Target sequence, a Fis family transcriptional regulator: MRKSDKKVENLIIGVLTEVCEDTLKDYDGFLWVTHTVKFTSFPQSLKIICVFETDQYRANFFKGEGHQHVSTVIQKAFNKVGVSLKSASKQISYDIKY

Starting nanobody (VHH) sequence: QVQLVESGGGLVQTGGSLRLSCAASGRTSRILTMGWFRQAPGKEREFVSSIILNGGRTFYANSVKGRFTISRDNAKNTVYLQMNSLKAEDTAVYYCAAHNGIALRGIDDDADYYWGQGTQVTVSS

This is the structural model for those sequences.
Amino acid sequence: MRKSDKKVENLIIGVLTEVCEDTLKDYDGFLWVTHTVKFTSFPQSLKIICVFETDQYRANFFKGEGHQHVSTVIQKAFNKVGVSLKSASKQISYDIKY
Amino acid sequence: QVQLVESGGGLVQTGGSLRLSCAASGRTSRILTMGWFRQAPGKEREFVSSIILNGGRTFYANSVKGRFTISRDNAKNTVYLQMNSLKAEDTAVYYCAAHNGIALRGIDDDADYYWGQGTQVTVSS
Repeated sequence: MRKSDKKVENLIIGVLTEVCEDTLKDYDGFLWVTHTVKFTSFPQSLKIICVFETDQYRANFFKGEGHQHVSTVIQKAFNKVGVSLKSASKQISYDIKY
Repeated sequence: QVQLVESGGGLVQTGGSLRLSCAASGRTSRILTMGWFRQAPGKEREFVSSIILNGGRTFYANSVKGRFTISRDNAKNTVYLQMNSLKAEDTAVYYCAAHNGIALRGIDDDADYYWGQGTQVTVSS
């Protein structure tokens, strides 16, 4: 991993930790967040995965407008560190634990 | 996949200190969170402290804030829990845990973490 890639990785984890502490942890059934990225095409390649305990918790999250809220929070958090996500809502997915 | 080995537990008097260690081995490159949980007799396992391995941001249960400090040695793939000003209510089996995601919850969901076998901490007056 190049030094510049490590800096990007640390930046991503820092933003997601802040979002998790400030917002995601308060959604019922939220368990963890992780990501994938191709550093050569960051930030467009960034995929953020929020994992819920059950499908019912995920369904309740969407019913309560959670996706719109979380997309906005993530976009703002990245903006604070100079990263503009053009399609934040398309870069976030929501899985269940199995 | 990932093996966690705790050490450093023992018997200590109230007000004393202990330092727990947890060495990780195996497929450790994907671990984002490591931490400590504890379980007293007859109680459910509870969150104690965690650290996000990239950048070292730390989190603590309210009952241990100011007394316990979590840290990491990247070269050794090891996390430590420095426990100071120990109280009788800190008596428990302490478990090291590791997770591939950013997980901040203090509730034990066994499927979410890799677990060590635990180390006993006993605080006597």

The target site combines a helical face, including Asn10, Ile13, Leu16, Thr17, Cys20 and Glu21, with a strand from Leu31 to His35. The binder's CDR3 lays Ile102 and Leu104 against the helix, pairs its backbone with target Val33, and sets His99 and Asp112 against target Trp32. CDR2 meets the helix through Asn54, Arg57 and Phe59, and CDR1 through Leu32. Numbering is sequential along each chain. All structures and binding changes are computed from predicted interfaces, not measured.

## Design 1

G101Q+R105Y+D112W alters CDR3, where Gly101 grazes the target strand, Arg105 lies near target Lys25, and Asp112 rests on target Trp32. Computed binding goes down sharply. No reliable pose emerges, so the cause is uncertain, though larger side chains at 101 and 112 may crowd the strand.

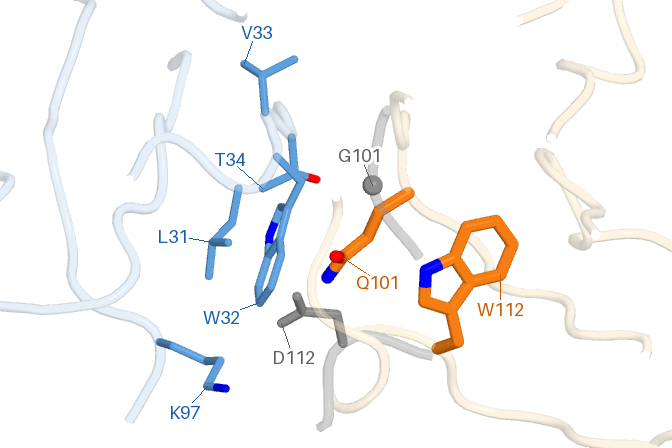
G101Q+D112W is shown by target Trp32, Val33 and Thr34, with old side chains gray, new ones orange and target residues blue. Each close-up shows one of several predicted models, with close polar atoms joined by dashes; the discussion ignores those that don't recur across predictions.

## Design 2

G55V+N100D replaces a CDR2 glycine without lasting contacts and a CDR3 asparagine that brushes target Thr34. The design is predicted to bind much more tightly and becomes the current lead. Val55 covers target Ile13 and Thr17, Asp100 stays peripheral, and binder Ile102 loses target Cys20. Added nonpolar burial is a plausible reason, although neither swap is tested alone.

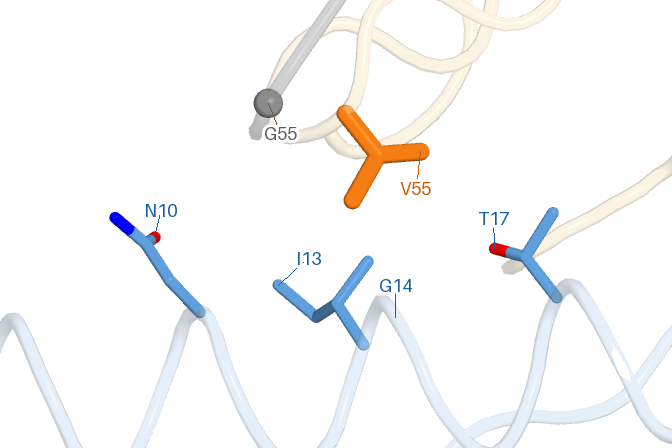
G55V is shown with target Asn10, Ile13, Gly14 and Thr17.

## Design 3

L104F+Y113E changes the CDR3 leucine lying on target Cys20 and Glu21, plus a tyrosine outside the interface. The pair is predicted to be very harmful. Phe104 keeps those contacts and reaches target Lys25, while Glu113 has no steady partner, so the contacts do not explain the loss.

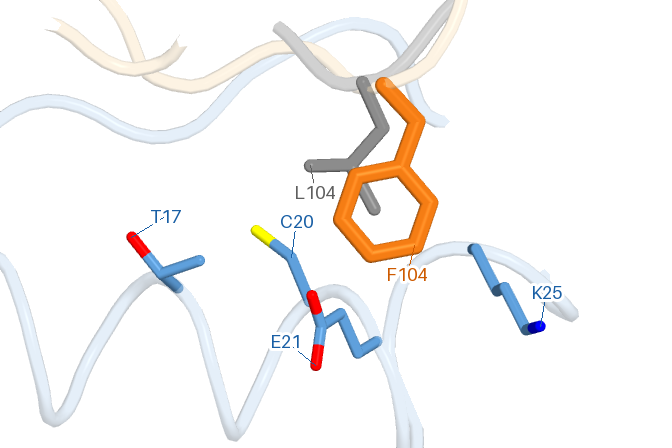
L104F appears beside target Cys20, Glu21 and Lys25.

## Design 4

R57E+F59I+I102L changes three interface residues. Arg57 forms a salt bridge with target Glu21, Phe59 leans on that same glutamate, and Ile102 sits among target Ile13, Leu16, Thr17 and Val33. This is expected to be a far weaker binder, and its placement is uncertain. Repulsion between Glu57 and target Glu21 may contribute, as may altered packing.

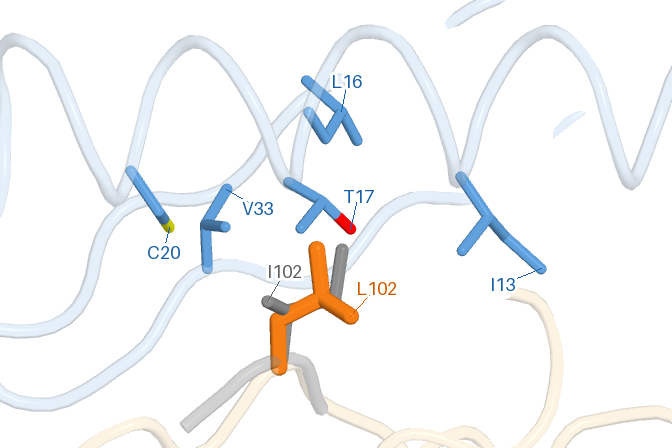
I102L is shown among target Ile13, Leu16, Thr17 and Val33.

## Design 5

I52F+R57H acts on CDR2, where Ile52 skims target Ile13 and Thr17 and Arg57 engages target Thr17 and Glu21. The swaps are predicted to impair binding severely, with no dependable pose. Histidine, shorter and mostly neutral, probably cannot keep the salt bridge, and phenylalanine may lack room.

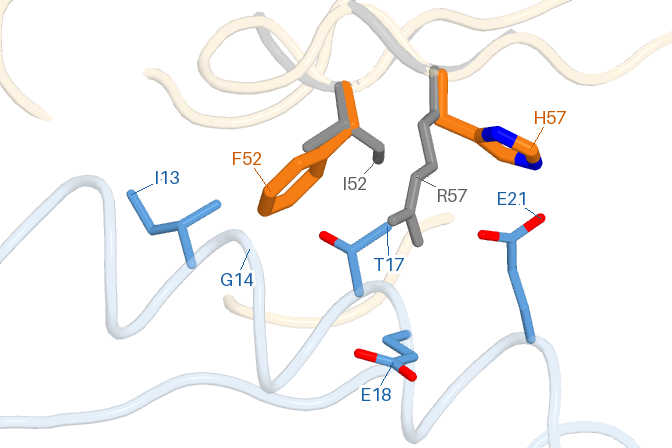
I52F+R57H is overlaid on the earlier design's pose, near target Ile13, Thr17 and Glu21.

## Design 6

In N54T+V55T+D108N, the outgoing Asn54 hydrogen-bonds to target Asn10, Val55 covers target Ile13 and Thr17, and Asp108 in CDR3 forms a salt bridge with target Lys97. Computed binding falls steeply. The hydrogen bond and salt bridge disappear and Thr55 only skims the helix. These losses apparently outweigh new contacts from binder Ile102 and Arg105 to target Cys20 and Lys25, respectively.

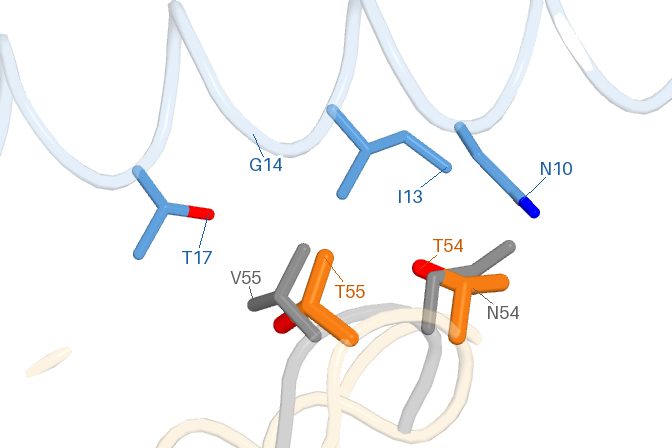
N54T+V55T is shown with target Asn10, Ile13 and Thr17.

## Design 7

I52A+L104Y+D108G trims Ile52 near target Ile13, enlarges Leu104 on target Cys20 and Glu21, and removes the acid paired with target Lys97. The design is predicted to bind far more weakly. In a shifted pose, Tyr104 hydrogen-bonds to target Glu21 and the Leu31 backbone, and binder Arg30 reaches target Glu9. However, CDR2 loses its hold on target Asn10 and Ile13, which may cost more than the new bonds return.

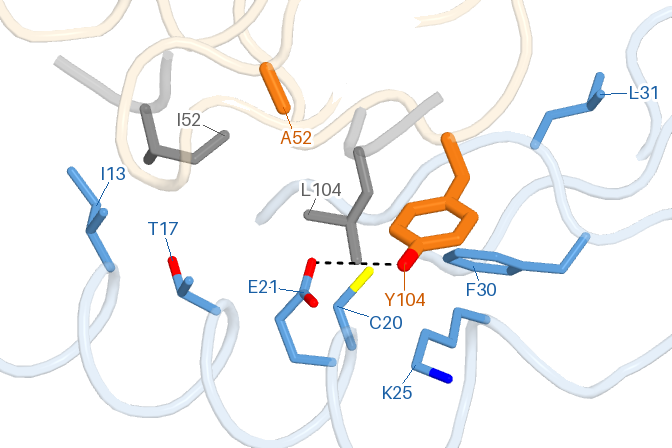
I52A+L104Y appears with target Ile13, Glu21, Phe30 and Leu31.

## Design 8

R57H+L104Y+D108W replaces the salt-bridge partners of target Glu21 and Lys97, along with the leucine on target Cys20. The combination is predicted to be strongly harmful. Tyr104 rests on target Cys20 and Lys25, but both bridges vanish and binder Phe59 leaves target Glu21. Disengaging that glutamate is one likely cost.

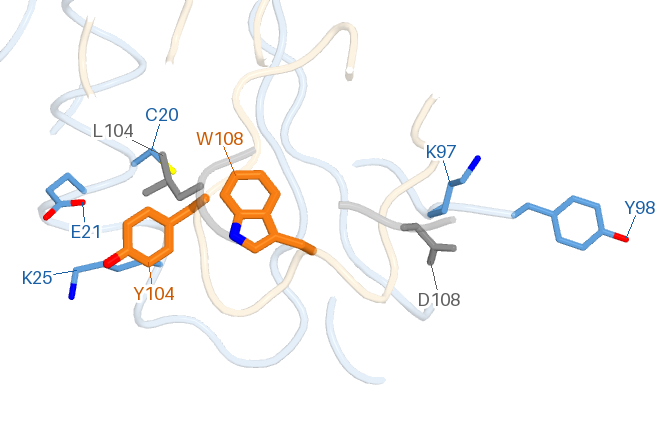
L104Y+D108W is shown with target Cys20, Glu21, Lys25 and Lys97.

## Design 9

N54R+V55I+I102Y enlarges three residues that all contact target Ile13, with Ile102 also bonded to the backbone of target Val33. Computed binding drops greatly, and no trustworthy pose results. Tyrosine may be too large for the space between helix and strand, though the CDR2 swaps could contribute.

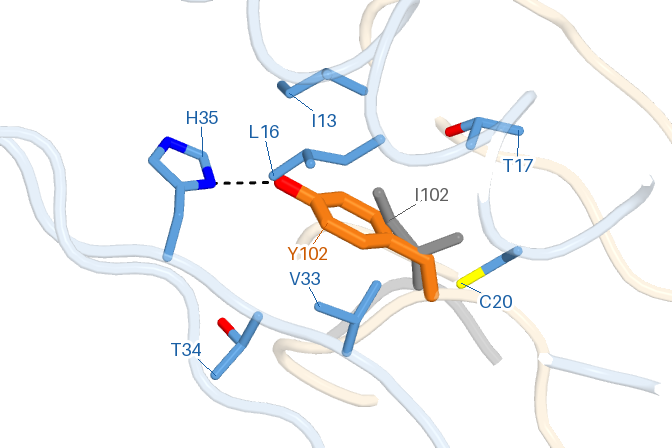
I102Y appears among target Ile13, Leu16, Thr17 and Val33.

## Design 10

I102Y+A103L changes the isoleucine between the target's helix and strand, and its neighbor, which lightly contacts target Leu31 and Trp32. The design is expected to be a much weaker binder and cannot be placed reliably. The recurrence of Tyr102 supports crowding as a reason without isolating it.

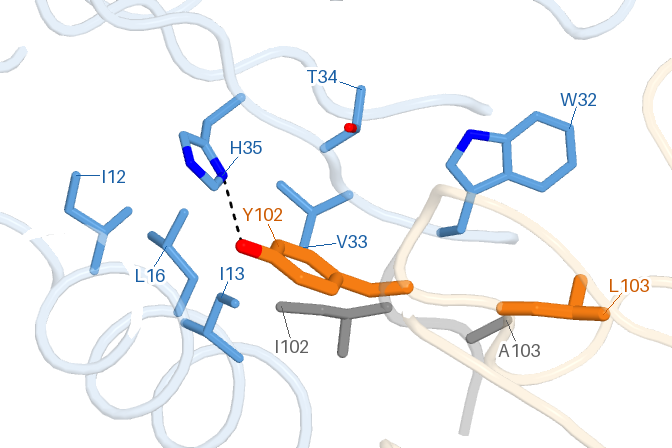
I102Y+A103L is shown with target Ile13, Leu16, Trp32 and Val33.

## Design 11

V55T+I102L+A103V makes modest changes to Val55 and Ile102, both on target Ile13 and Thr17, and to Ala103 near target Trp32. It is predicted to impair binding greatly. Leu102 keeps the backbone bond but loses packing against target Thr17 and Val33, Thr55 loosens from the helix, and Val103 meets target Trp32. Side-chain shape and polarity around the helix seem to matter even at similar size.

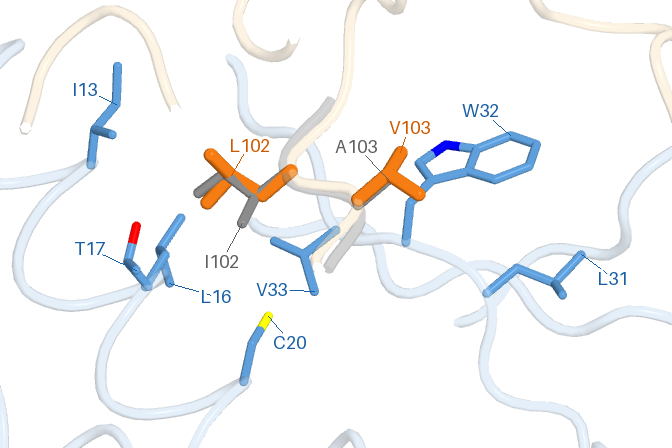
I102L+A103V appears with target Ile13, Thr17, Trp32 and Val33.

## Design 12

N54G+A103E+D110E removes the side chain bonded to target Asn10, adds charge near target Trp32, and lengthens a CDR3 acid with no steady partner. The set is predicted to be harmless, and the current lead stays. Gly54 loses the hydrogen bond, while Glu103 lies against target Trp32 and binder Asp100 gains a backbone hydrogen bond with target Thr34. These changes may cancel.

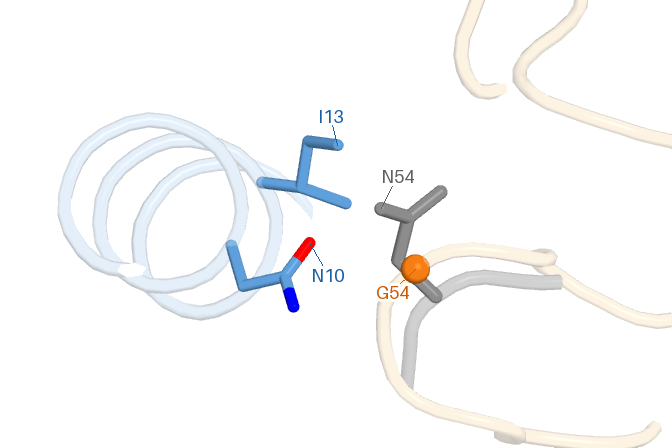
N54G is shown beside target Asn10 and Ile13.

## Design 13

L32K+L104I+G106N changes the CDR1 leucine on target Ile13, the CDR3 leucine on target Cys20 and Glu21, and a glycine off the interface. Computed binding goes up, making this the current lead. Lys32 retains target Ile13, although binder Val55 loosens from it. Ile104 adds target Lys25, whose backbone now bonds to binder Arg105, and Asn106 stays unengaged. A better fit near target Lys25 may explain the gain, but no single swap can be credited.

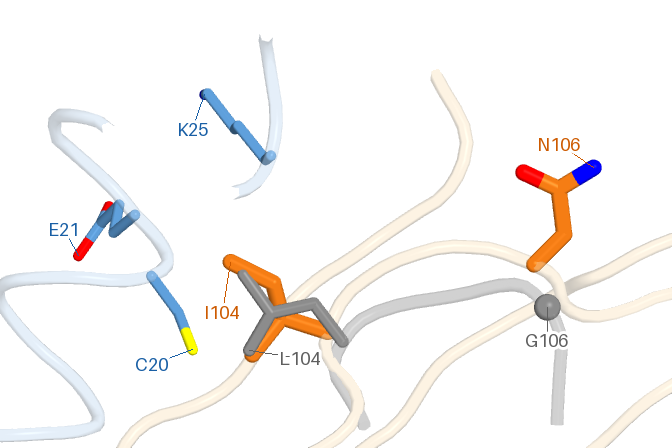
L104I+G106N is shown with target Cys20, Glu21 and Lys25.

## Design 14

A103Q+A111D replaces two CDR3 alanines, the first grazing target Leu31 and Trp32 and the second lacking a partner. The design is predicted to bind more weakly. Both new side chains make only glancing contacts. Binder Lys32 gains a hydrogen bond to target Thr34, but binder Arg105 loses its bond to target Lys25, possibly the greater effect.

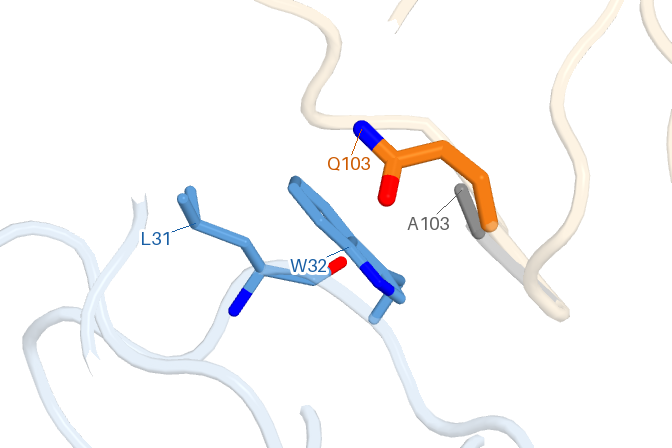
A103Q appears beside target Leu31 and Trp32.

## Design 15

D110E+A111D alters two CDR3 positions with no persistent target contact. Computed binding goes down. Neither new residue engages the target, so the contacts offer no explanation.

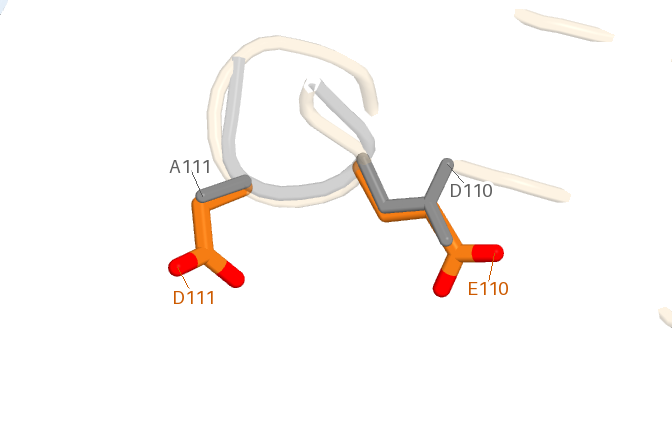
D110E+A111D is shown with no target residue close enough to draw.

## Design 16

N54A+A103Q+D112M changes Asn54, on target Asn10 and Ile13, and two residues beside target Trp32. Computed binding is about level, and the swaps are not kept. Ala54 retains only target Ile13, and Gln103 meets target Trp32 as Met112 leaves it. New hydrogen bonds from binder Lys32 and Asp100 to target Thr34 may offset the losses.

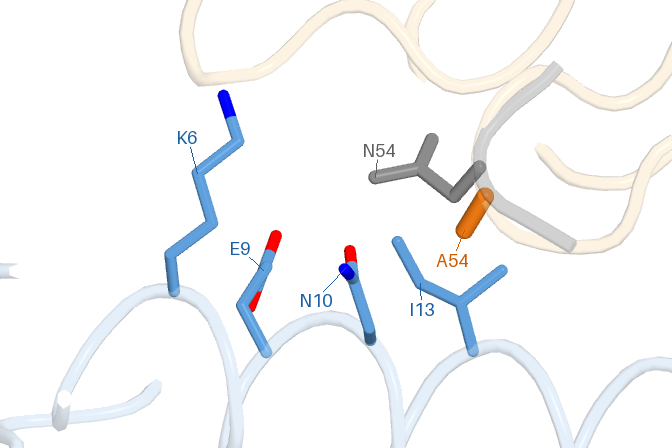
N54A is shown with target Lys6, Glu9, Asn10 and Ile13.

## Design 17

V55N+I104N puts amides in place of Val55, now loosely against the target helix, and Ile104, on target Cys20, Glu21 and Lys25. The result is expected to be a far weaker binder, with no well-defined pose. Asparagine is costly to remove from water and probably substitutes poorly for nonpolar packing.

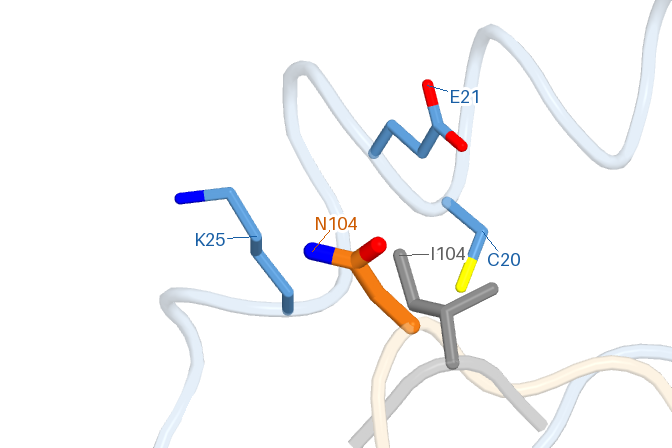
I104N appears beside target Cys20, Glu21 and Lys25.

## Design 18

S29F+D108R+A111D changes one CDR1 and two CDR3 residues, none steadily touching the target in the current lead. The set is predicted to be harmless and is not carried forward. Asp111 brushes target Lys97, and binder Val55 regains target Ile13. Phe29 and Arg108 stay unengaged, which may be why they are tolerated.

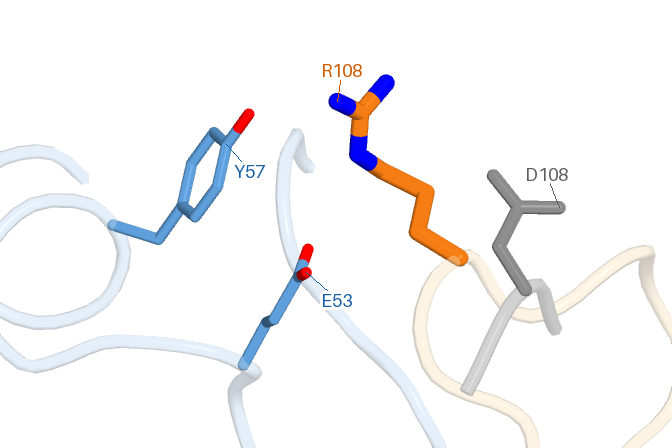
D108R is shown with target Glu53 and Tyr57.

## Design 19

N54F+G101M+I104V enlarges Asn54 at target Asn10 and Gly101 beside the target strand, and shortens Ile104 on target Cys20, Glu21 and Lys25. The swaps are predicted to be very harmful. With no reliable pose, crowding at 54 or 101 and reduced packing at 104 all remain possible causes.

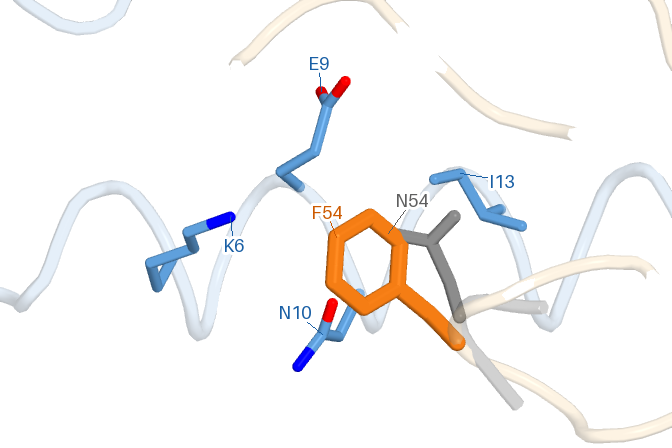
N54F appears with target Lys6, Glu9, Asn10 and Ile13.

## Final design

The best design is design 13, which carries L32K+G55V+N100D+L104I+G106N and is predicted to bind much more tightly than the starting nanobody, with a confidently modelled interface.

Final sequence: QVQLVESGGGLVQTGGSLRLSCAASGRTSRIKTMGWFRQAPGKEREFVSSIILNVGRTFYANSVKGRFTISRDNAKNTVYLQMNSLKAEDTAVYYCAAHDGIAIRNIDDDADYYWGQGTQVTVSS

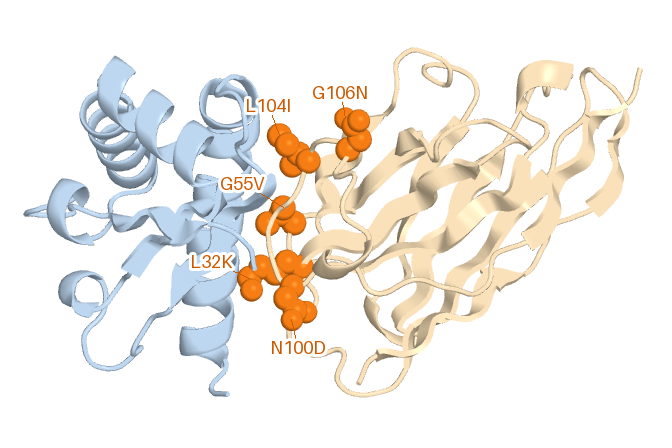
The final complex shows the target in pale blue and the binder in pale orange, with side chains that differ from the start as orange spheres.

The predictions favor branched, nonpolar binder side chains along the target helix. Ile102 spans helix and strand while bonding to the backbone of target Val33, Ile104 covers target Cys20, Glu21 and Lys25, and Val55 lies near target Ile13 and Thr17. Around this core, binder Arg57 and Phe59 hold target Glu21, and binder His99 and Asp112 contact target Trp32. Binder Lys32 rests on target Ile13, binder Arg105 bonds to the backbone of target Lys25, and binder Asp109 pairs with target Lys97. The hydrogen bond from binder Asn54 appears dispensable, since glycine or alanine is tolerated there when other contacts form.

The predictions disfavor designs with leucine or tyrosine at binder position 102, aromatic rings or asparagine at 104, polar residues at 55, or a replacement for Arg57. These preferences are inferred from combined swaps, but together they favor preserving the snug aliphatic fit and the salt bridge to target Glu21 over adding bulk to reach more of the surface.